User: The target is an HTH hxlR-type domain-containing protein from bacteria, and the binder is a nanobody. The site is a patch of helices edged by a loop, mixing aromatic, greasy, polar and charged side chains. What chemical problem does that pose?
Target sequence: MVIQPPKTYSCAFTFTLDKISGKWKSLVLWYLSNGTLRYSELRKHLAPITQKMLTQTLRELEADALIVRTVYPVVPPKVEYSLTPSAQKLVPIFHMLQEWGIEVGGELGVITACGLKK
Starting binder sequence: QVQLVESGGGLVQAEGSLRLSCLVSGDISIIYAAGWYRQAPGKQREFVARIYSNGLTEYADSVRGRFTISKDNSKKTLYLQMGSLQPEDTAVYYCRLLSDRIYWGQGTQVTVSS

Co-folded model of the target and the binder:
Amino acid sequence: MVIQPPKTYSCAFTFTLDKISGKWKSLVLWYLSNGTLRYSELRKHLAPITQKMLTQTLRELEADALIVRTVYPVVPPKVEYSLTPSAQKLVPIFHMLQEWGIEVGGELGVITACGLKK
Amino acid sequence: QVQLVESGGGLVQAEGSLRLSCLVSGDISIIYAAGWYRQAPGKQREFVARIYSNGLTEYADSVRGRFTISKDNSKKTLYLQMGSLQPEDTAVYYCRLLSDRIYWGQGTQVTVSS
Repeated sequence: MVIQPPKTYSCAFTFTLDKISGKWKSLVLWYLSNGTLRYSELRKHLAPITQKMLTQTLRELEADALIVRTVYPVVPPKVEYSLTPSAQKLVPIFHMLQEWGIEVGGELGVITACGLKK
Repeated sequence: QVQLVESGGGLVQAEGSLRLSCLVSGDISIIYAAGWYRQAPGKQREFVARIYSNGLTEYADSVRGRFTISKDNSKKTLYLQMGSLQPEDTAVYYCRLLSDRIYWGQGTQVTVSS
């Protein structure tokens, strides 16, 4: 067995982008910042995301230990997603991004709504 | 139509305690973060405490260990428990919500006498 050196990053910000960059990853983490959601609830929030894209996005976030997938033994099976403790530390950061968007997007008159779809 | 109404301010002796409340009324979407800011005469408004939707809290260094922010979602109320109050805590305290936009309350005066 050959042990490879771990991937390194020239900048901590580059590491962050490698883990959370992209429209769908960031949006999944954003919606989960407000609590645990089922797959169908995530898909509703992220429309028009395809099922294939959402499944792939969740798989990648789980592999990076940013979300937890919980399966409850009921019929039909209940599957929920929530942020890991490490990803919970991103919540204040996402809200800072939201504040920037409110200020800049608000000045441009392009913000209509931001909230959880039920 | 969203309104933030602060209450619980007043005059208190040094080392005393106060509990501020901020009642949120109206049709508001999810609250992503809620907090308290304060402004002393002749100074800029400064951050005091914040609570995020996931329960994480942040405090200004000057109040850490003395103030506690909390919320009661069923009552739509944000709280600031202020202990070990000092004259330098004298200010108008404002409630702030981050939701679909940023909302501010009208402020409540806190005066700490020595």

Advisor: The binder must cover greasy surface while still pairing with the polar groups scattered through it. On the target, Trp30, Val91, Pro92, Phe94 and Ile102 offer nonpolar surface; Ser33, Asn34, Gln88, His95 and Gln98 can hydrogen-bond; Glu99 carries negative charge; and Cys114 to Leu116 form the loop. Numbers run sequentially along each chain. In the starting binder, Ile30, Tyr32, Tyr52, Ser53, Asn54, Leu56, Arg96, Leu98 and Ser99 make the main contacts. Structures and effects here are all computed, the effects from interface scores; nothing was measured in an experiment.

User: Predict the consequence of Ser53His/Leu56Ile for target engagement.

Advisor: Binder Ser53 hydrogen-bonds with target Asn34 and the backbone of Ser33, while Leu56 rests on Pro92. Probably no real change in engagement, so the parent sequence stays. His53 keeps both hydrogen bonds and adds contact with Ser33, Asn34 and His95; Ile56 still covers Pro92. Elsewhere, binder Ile30 loses Leu116 and Tyr32 loses Asn34, which may offset the gain.

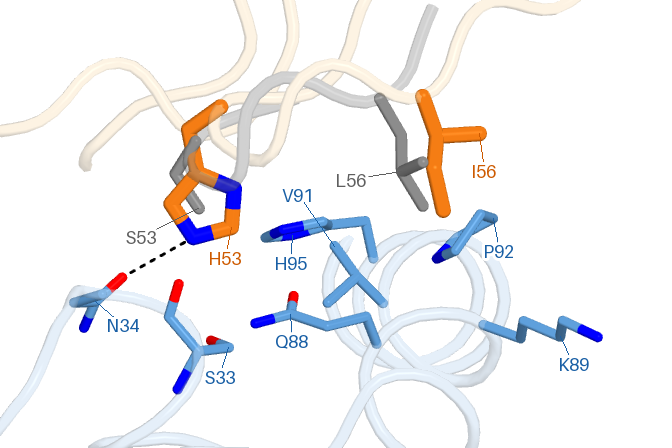
Ser53His/Leu56Ile near target Ser33, Asn34, Pro92 and His95, with the old side chains gray, the new ones orange and the target's residues blue. Here and below, any dashes link polar atoms that lie close in one sampled model; the text goes by what most predictions agree on, which may be fewer bonds.

User: Does the Tyr52Val/Ile102Val variant outperform the parent sequence at binding?

Advisor: Binder Tyr52 lies against target Pro92 and His95; binder Ile102 only grazes the target's own Ile102. No, the variant is predicted to underperform, and it is dropped. Its modelled placement is too uncertain to read new contacts. Valine lacks tyrosine's aromatic ring, so poorer cover of Pro92 and His95 is a plausible cause, though the two substitutions are not separated.

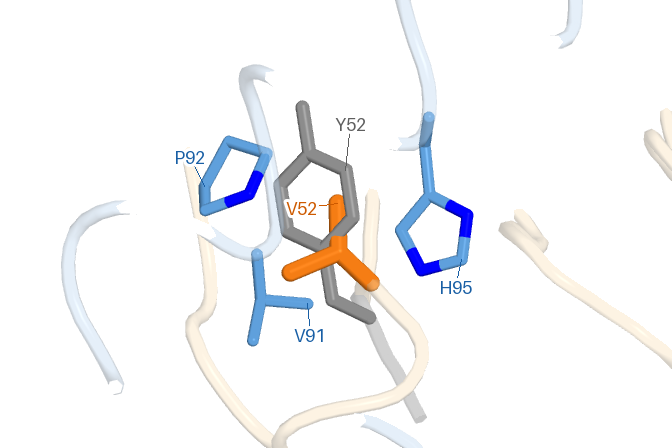
Tyr52Val, laid onto the earlier design's pose, near target Val91, Pro92 and His95.

User: Evaluate how Ser29Arg/Ser53Asp affects this binder compared with the parent sequence.

Advisor: Ser29 sits loosely by target Cys114, and Ser53 still has its hydrogen bonds to Asn34 and the Ser33 backbone. The variant probably underperforms the parent, which is kept. No new contacts can be trusted here. Both substitutions bring charge to spots that held small neutral side chains, which may be unfavorable, but which one matters more is unknown.

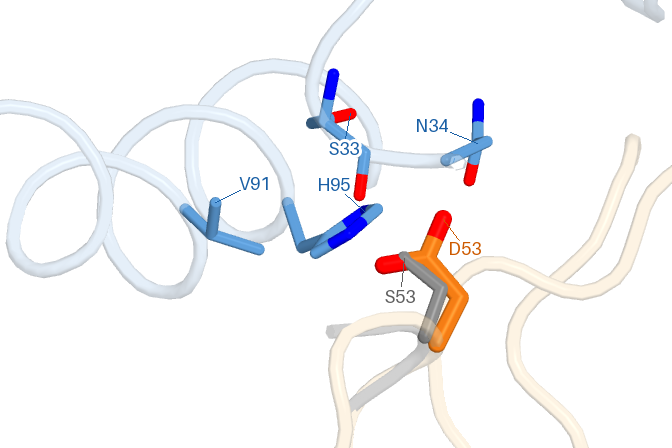
Ser53Asp, laid onto the earlier design's pose, near target Ser33, Asn34, Val91 and His95.

User: I was wondering whether you might tell me if Leu56Ser/Glu58Tyr makes this a weaker binder of the target.

Advisor: Leu56 covers target Pro92, and Glu58 has only a glancing contact with the same proline. Yes, a weaker binder, by prediction, so neither substitution is carried forward. The new arrangement is not modelled reliably. Serine is smaller and more polar than leucine, so it probably covers Pro92 less well; Tyr58 may contribute too.

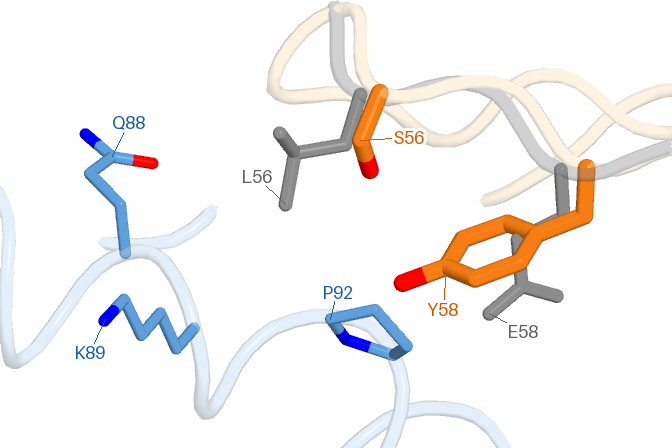
Leu56Ser/Glu58Tyr near target Gln88, Lys89 and Pro92.

User: What does Asn54Leu/Arg96Phe do to the strength of the complex?

Advisor: Asn54 hydrogen-bonds with both the side chain and the backbone of target Gln88 and also touches Val91. Arg96 forms a salt bridge with Glu99. The pair is predicted to weaken the complex, and the parent sequence stands. The variant's pose is unreliable, but leucine's side chain cannot hydrogen-bond and phenylalanine carries no charge, so the loss of both polar links is a reasonable inference.

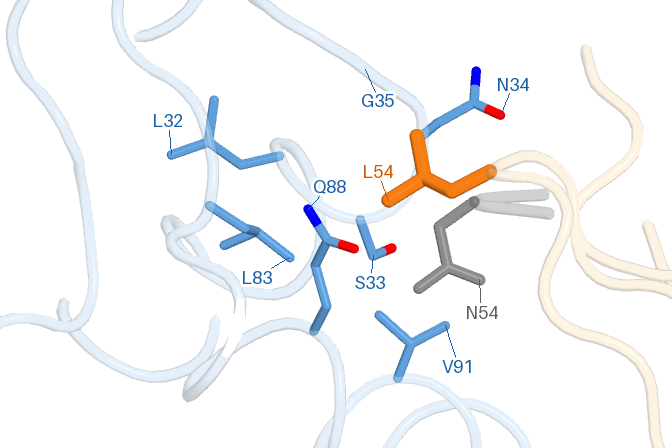
Asn54Leu near target Ser33, Asn34, Gln88 and Val91.

User: Could Ile30Val/Leu98Phe boost the avidity of the binder for the target?

Advisor: Ile30 contacts target Asn34 and Leu116, and Leu98 contacts His95, Gln98 and Glu99. No, the pair is predicted to reduce binding, and it is set aside. Both new side chains are still hydrophobic, and no dependable pose shows what goes wrong. Phenylalanine's extra bulk could be a poor fit, but that is only a possibility.

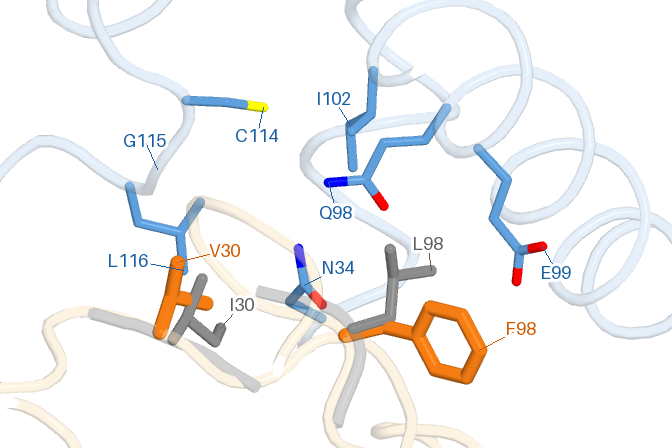
Ile30Val/Leu98Phe, laid onto the earlier design's pose, near target Asn34, Gln98, Glu99 and Leu116.

User: Predict the consequence of Ile31Asn/Ala34Leu for target engagement.

Advisor: Neither Ile31 nor Ala34 has a steady contact with the target. Probably stronger engagement, so both substitutions enter the parent sequence. Asn31 now hydrogen-bonds to the backbones of target Trp30 and Asn34 and lies against Trp30, while Leu34 still touches nothing on the target. Tyr32 gives up its contacts with Trp30 and Asn34. A polar side chain that can pair with exposed backbone is a likely benefit, though Leu34's share is unknown.

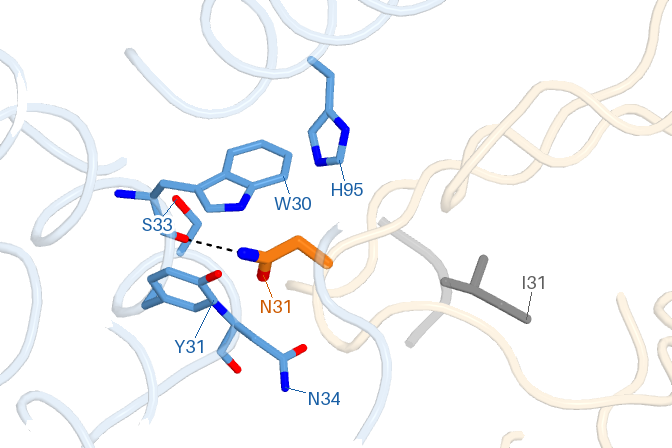
Ile31Asn, with the old binder laid onto the new pose, near target Trp30, Ser33, Asn34 and His95.

User: Does the Arg96Gly/Leu98Gly variant outperform the parent sequence at binding?

Advisor: Arg96 holds its salt bridge with target Glu99, and Leu98 covers His95, Gln98 and Glu99. No, it is predicted to underperform by a wide margin, and the parent sequence is unchanged. The pose is not dependable, but glycine has no side chain to replace either the charge or the greasy contact, which probably accounts for much of the loss.

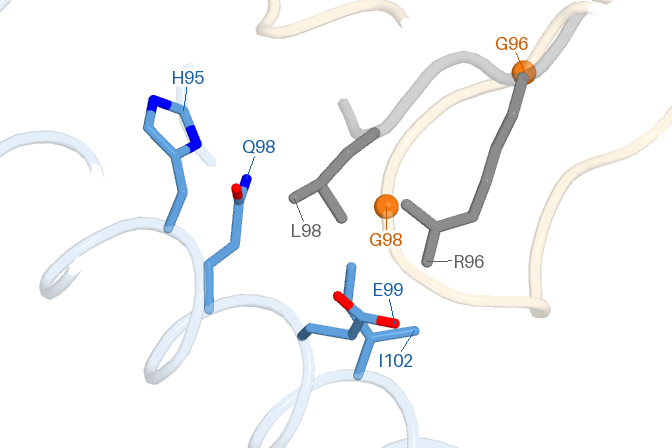
Arg96Gly/Leu98Gly, laid onto the earlier design's pose, near target His95, Gln98, Glu99 and Ile102.

User: Evaluate how Ser29Val/Leu98Val affects this binder compared with the parent sequence.

Advisor: Ser29 is only loosely near the target's Cys114 to Leu116 loop; Leu98 contacts His95, Gln98 and Glu99. The variant probably outperforms the parent and replaces it. Val29 now rests on Cys114, and Val98 keeps Gln98 and Glu99 but loses His95. Around them, Ala33 reaches His95, Ser53 hydrogen-bonds with His95, and the backbone of Asn31 hydrogen-bonds to Gln98. Valine's greasy surface may suit the loop better than serine, but the two effects cannot be split.

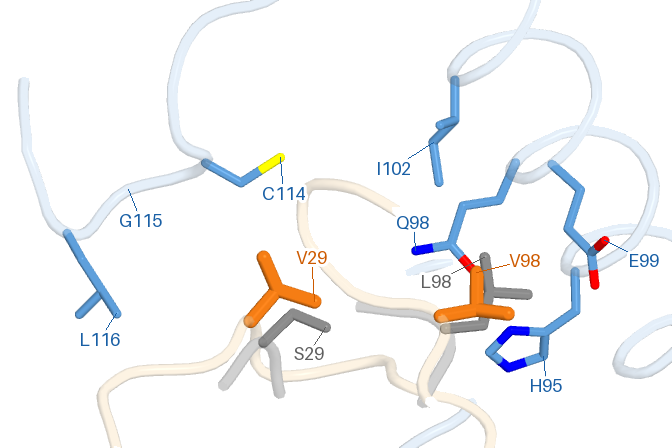
Ser29Val/Leu98Val near target His95, Gln98, Glu99, Cys114 and Leu116.

User: I was wondering whether you might tell me if Ile30Thr/Ser53Trp makes this a weaker binder of the target.

Advisor: Ile30 now touches only target Asn34, and Ser53 hydrogen-bonds with His95. Not weaker; stronger, by prediction, so both substitutions are carried forward. Trp53 spreads over Trp30, Ser33, Asn34, Val91, Phe94 and His95 and hydrogen-bonds with Ser33. Thr30 is left with loose contacts only, and Val29 loses Cys114. The broad aromatic surface of tryptophan is the likelier source of the gain, though Thr30 was not tested apart from it.

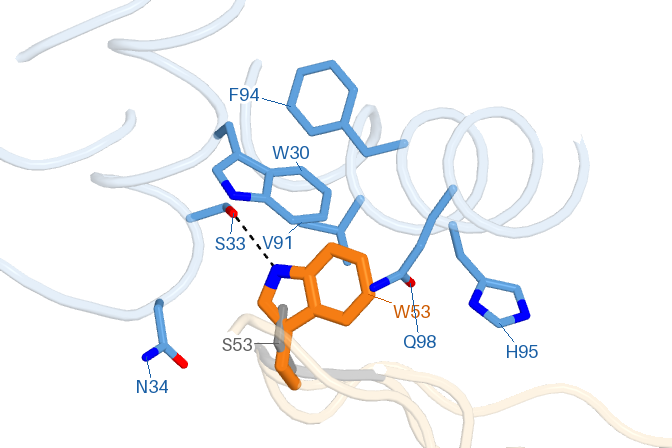
Ser53Trp near target Trp30, Ser33, Asn34, Val91, Phe94 and His95.

User: What does Tyr32Ala/Leu56Phe do to the strength of the complex?

Advisor: By this stage Tyr32 has no steady contact with the target, while Leu56 covers Pro92. The pair is predicted to strengthen the complex, and it joins the parent sequence. Phe56 touches Gln88 as well as Pro92; Ala32 touches nothing on the target. The larger aromatic side chain at 56 probably helps, while any effect of Ala32 is not explained by contacts.

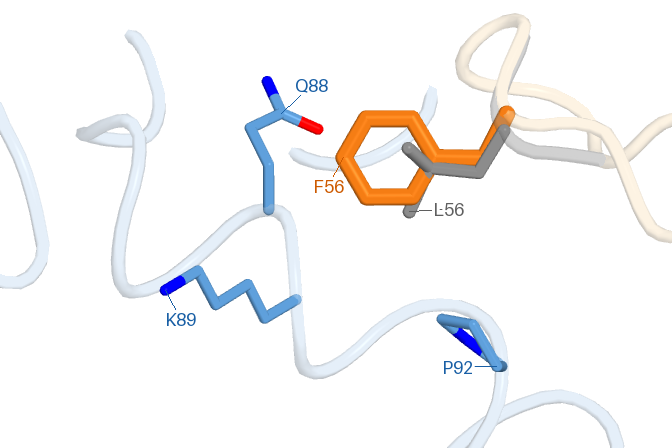
Leu56Phe near target Gln88, Lys89 and Pro92.

User: Could Trp53Lys/Asn54Tyr boost the avidity of the binder for the target?

Advisor: Trp53 has its wide contact with the target, from Trp30 to His95, and Asn54 keeps its hydrogen bonds to Gln88 and its contact with Val91. No, the pair is predicted to reduce binding, and by a large amount; the parent sequence remains. The pose is too doubtful to show new contacts. Lysine is charged and has no aromatic ring, so it probably replaces tryptophan poorly, and the change at 54 may add to the damage.

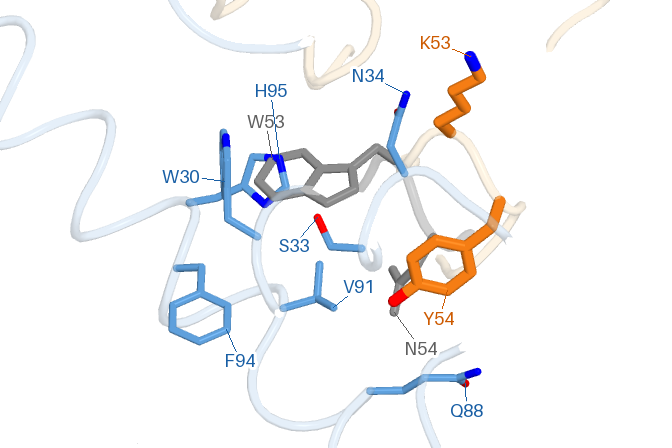
Trp53Lys/Asn54Tyr near target Trp30, Ser33, Gln88, Val91, Phe94 and His95.

User: Predict the consequence of Trp53Lys/Arg96Asn for target engagement.

Advisor: Here Trp53's broad contact is changed together with Arg96's salt bridge to target Glu99. Probably much weaker engagement, so the parent sequence is retained. Again no trustworthy pose emerges. Asparagine is neutral and cannot keep the salt bridge, and lysine lacks the aromatic surface; both losses probably count, in unknown proportion.

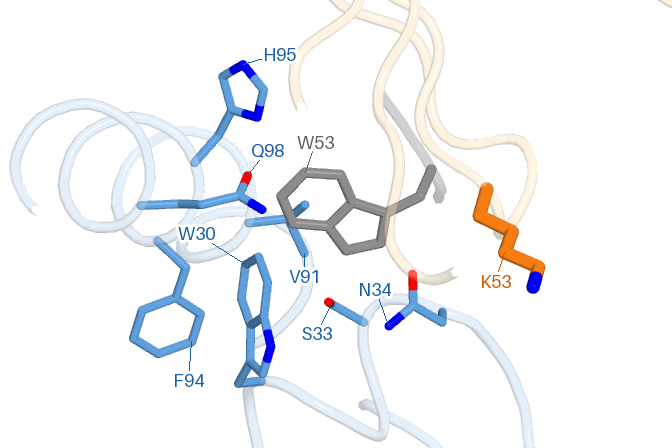
Trp53Lys near target Trp30, Ser33, Asn34, Val91, Phe94 and His95.

User: Does the Asn31Leu/Ser99Leu variant outperform the parent sequence at binding?

Advisor: Asn31 hydrogen-bonds with target Ser33 and the Trp30 backbone, touches Trp30 and Asn34, and uses its own backbone to bond with Gln98. Ser99 also makes a backbone hydrogen bond to Gln98. No, the variant is predicted to fall far short, and it is rejected. Leu31 has no steady contact left, whereas Leu99 keeps the backbone bond and adds Gly115. Leucine's nonpolar side chain cannot replace asparagine's hydrogen bonds, which points toward position 31 without proving it.

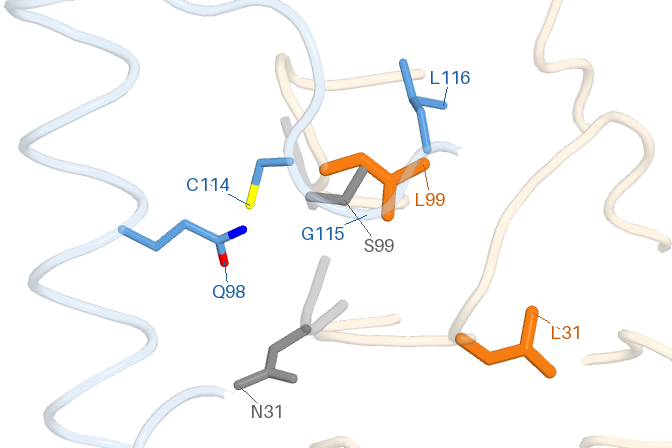
Asn31Leu/Ser99Leu, with the old binder laid onto the new pose, near target Gln98, Cys114, Gly115 and Leu116.

User: Evaluate how Asn31Ser/Ser99Ala affects this binder compared with the parent sequence.

Advisor: The same two residues change, with the same starting contacts. The variant probably underperforms the parent by a wide margin, so the parent stays. Ser31 touches only target Asn34, and Ala99 preserves the backbone bond to Gln98. Trp53 also loses Trp30, Phe94 and its hydrogen bond with Ser33. Serine is polar but smaller than asparagine, so it may simply not reach the same partners.

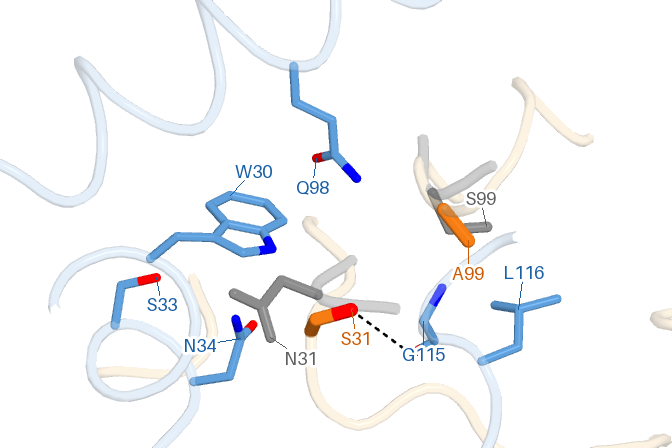
Asn31Ser/Ser99Ala near target Trp30, Ser33, Asn34 and Gln98.

User: I was wondering whether you might tell me if Ala33Pro/Ser99Arg makes this a weaker binder of the target.

Advisor: Ala33 rests on target His95, and Ser99 has its backbone bond to Gln98. Yes, a much weaker binder, by prediction, and the parent sequence is kept. Pro33 still touches His95, but Arg99 loses the backbone bond and has only loose contacts. Thr30 gains a hydrogen bond with Asn34, evidently not enough to compensate. Arginine's bulk and charge may disturb this spot, though proline's rigidity could also matter.

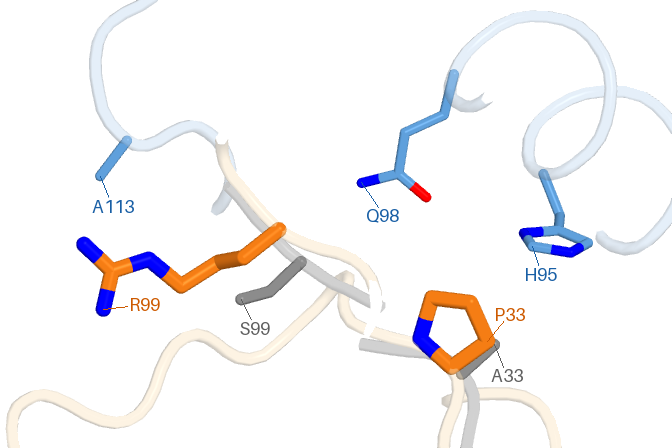
Ala33Pro/Ser99Arg near target His95, Gln98 and Ala113.

User: What does Asn31Ile/Trp53Ser do to the strength of the complex?

Advisor: This changes Asn31, with its hydrogen bonds to Ser33, Trp30 and Gln98, and Trp53, with its broad aromatic contact. The pair is predicted to weaken the complex greatly, so it is not adopted. Ile31 touches target Trp30 and Tyr31 but makes no hydrogen bond. Ser53 hydrogen-bonds with Ser33 and His95 yet touches only Asn34 besides. Losing polar pairing at one position and aromatic surface at the other probably explains the drop.

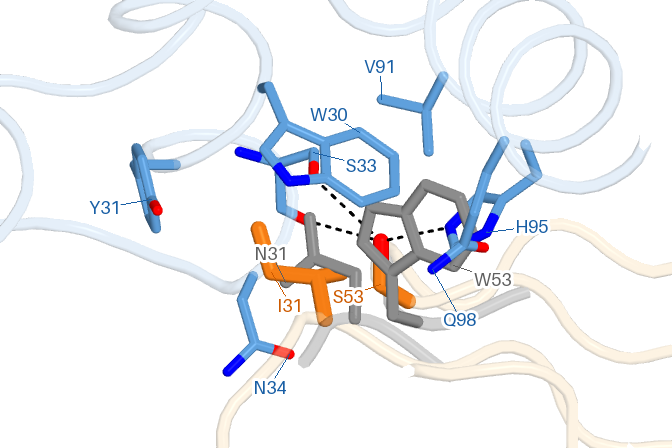
Asn31Ile/Trp53Ser near target Trp30, Ser33, Asn34, Val91, His95 and Gln98.

User: Could Thr30Tyr/Ile102Thr boost the avidity of the binder for the target?

Advisor: Thr30 lies against target Cys114 and Leu116, and binder Ile102 against the target's Ile102. No, the pair is predicted to reduce binding, and the parent sequence holds. Tyr30 actually touches more of the target: Tyr31, Asn34, His45, Gly115 and Leu116. Thr102 has only a loose contact, and Asn31 loses Asn34. Threonine is less greasy than isoleucine, a possible factor, but the contacts do not fully explain the result.

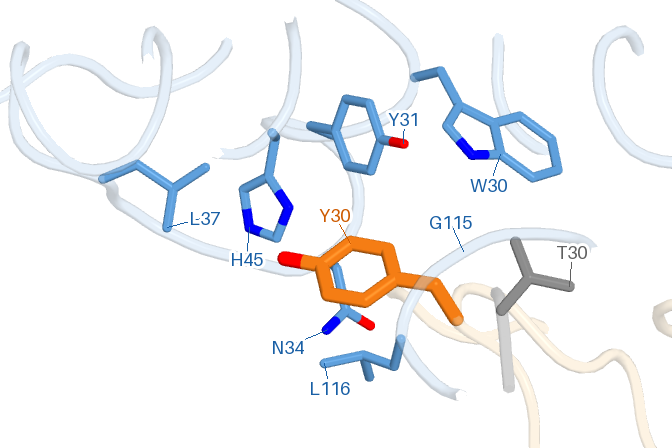
Thr30Tyr near target Tyr31, Asn34, His45, Gly115 and Leu116.

User: Which design is best overall?

Advisor: It is the parent sequence that carries Ile31Asn/Ala34Leu, Ser29Val/Leu98Val, Ile30Thr/Ser53Trp and Tyr32Ala/Leu56Phe. It is predicted to bind far better than the starting design, with a confidently modelled interface.
Best design sequence: QVQLVESGGGLVQAEGSLRLSCLVSGDIVTNAALGWYRQAPGKQREFVARIYWNGFTEYADSVRGRFTISKDNSKKTLYLQMGSLQPEDTAVYYCRLVSDRIYWGQGTQVTVSS

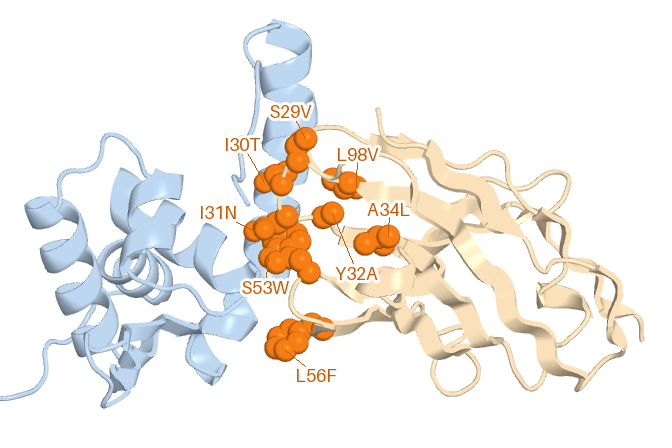
The whole complex, with the target pale blue, the binder pale orange and the side chains that differ from the start shown as orange spheres.

User: So what does this target want from a binder?

Advisor: The predictions favor a large aromatic at 53, where tryptophan covers the patch from Trp30 to His95; lysine and serine there appear only in much weaker pairs. They favor asparagine at 31, since leucine, serine and isoleucine all lose its hydrogen bonds. Asn54 for Gln88 and Arg96 for Glu99 are worth keeping, as every pair that replaces either one is predicted to be weaker.

Greasy side chains suit the edges: phenylalanine at 56 over Pro92, with isoleucine about level with leucine and serine in a weaker pair, and valine at 98, where phenylalanine and glycine appear in losing pairs. Tyr52 looks better left aromatic. At 99, the backbone bond to Gln98 survives leucine and alanine but not arginine. Near the loop, valine at 29 and threonine at 30 belong to the best design, but their separate worth is untested.

What to avoid is charge or lost aromatic surface at 53, nonpolar side chains at 31, and loss of the positive charge at 96. Because the substitutions were made in pairs, each of these remains a predicted preference rather than a proven rule.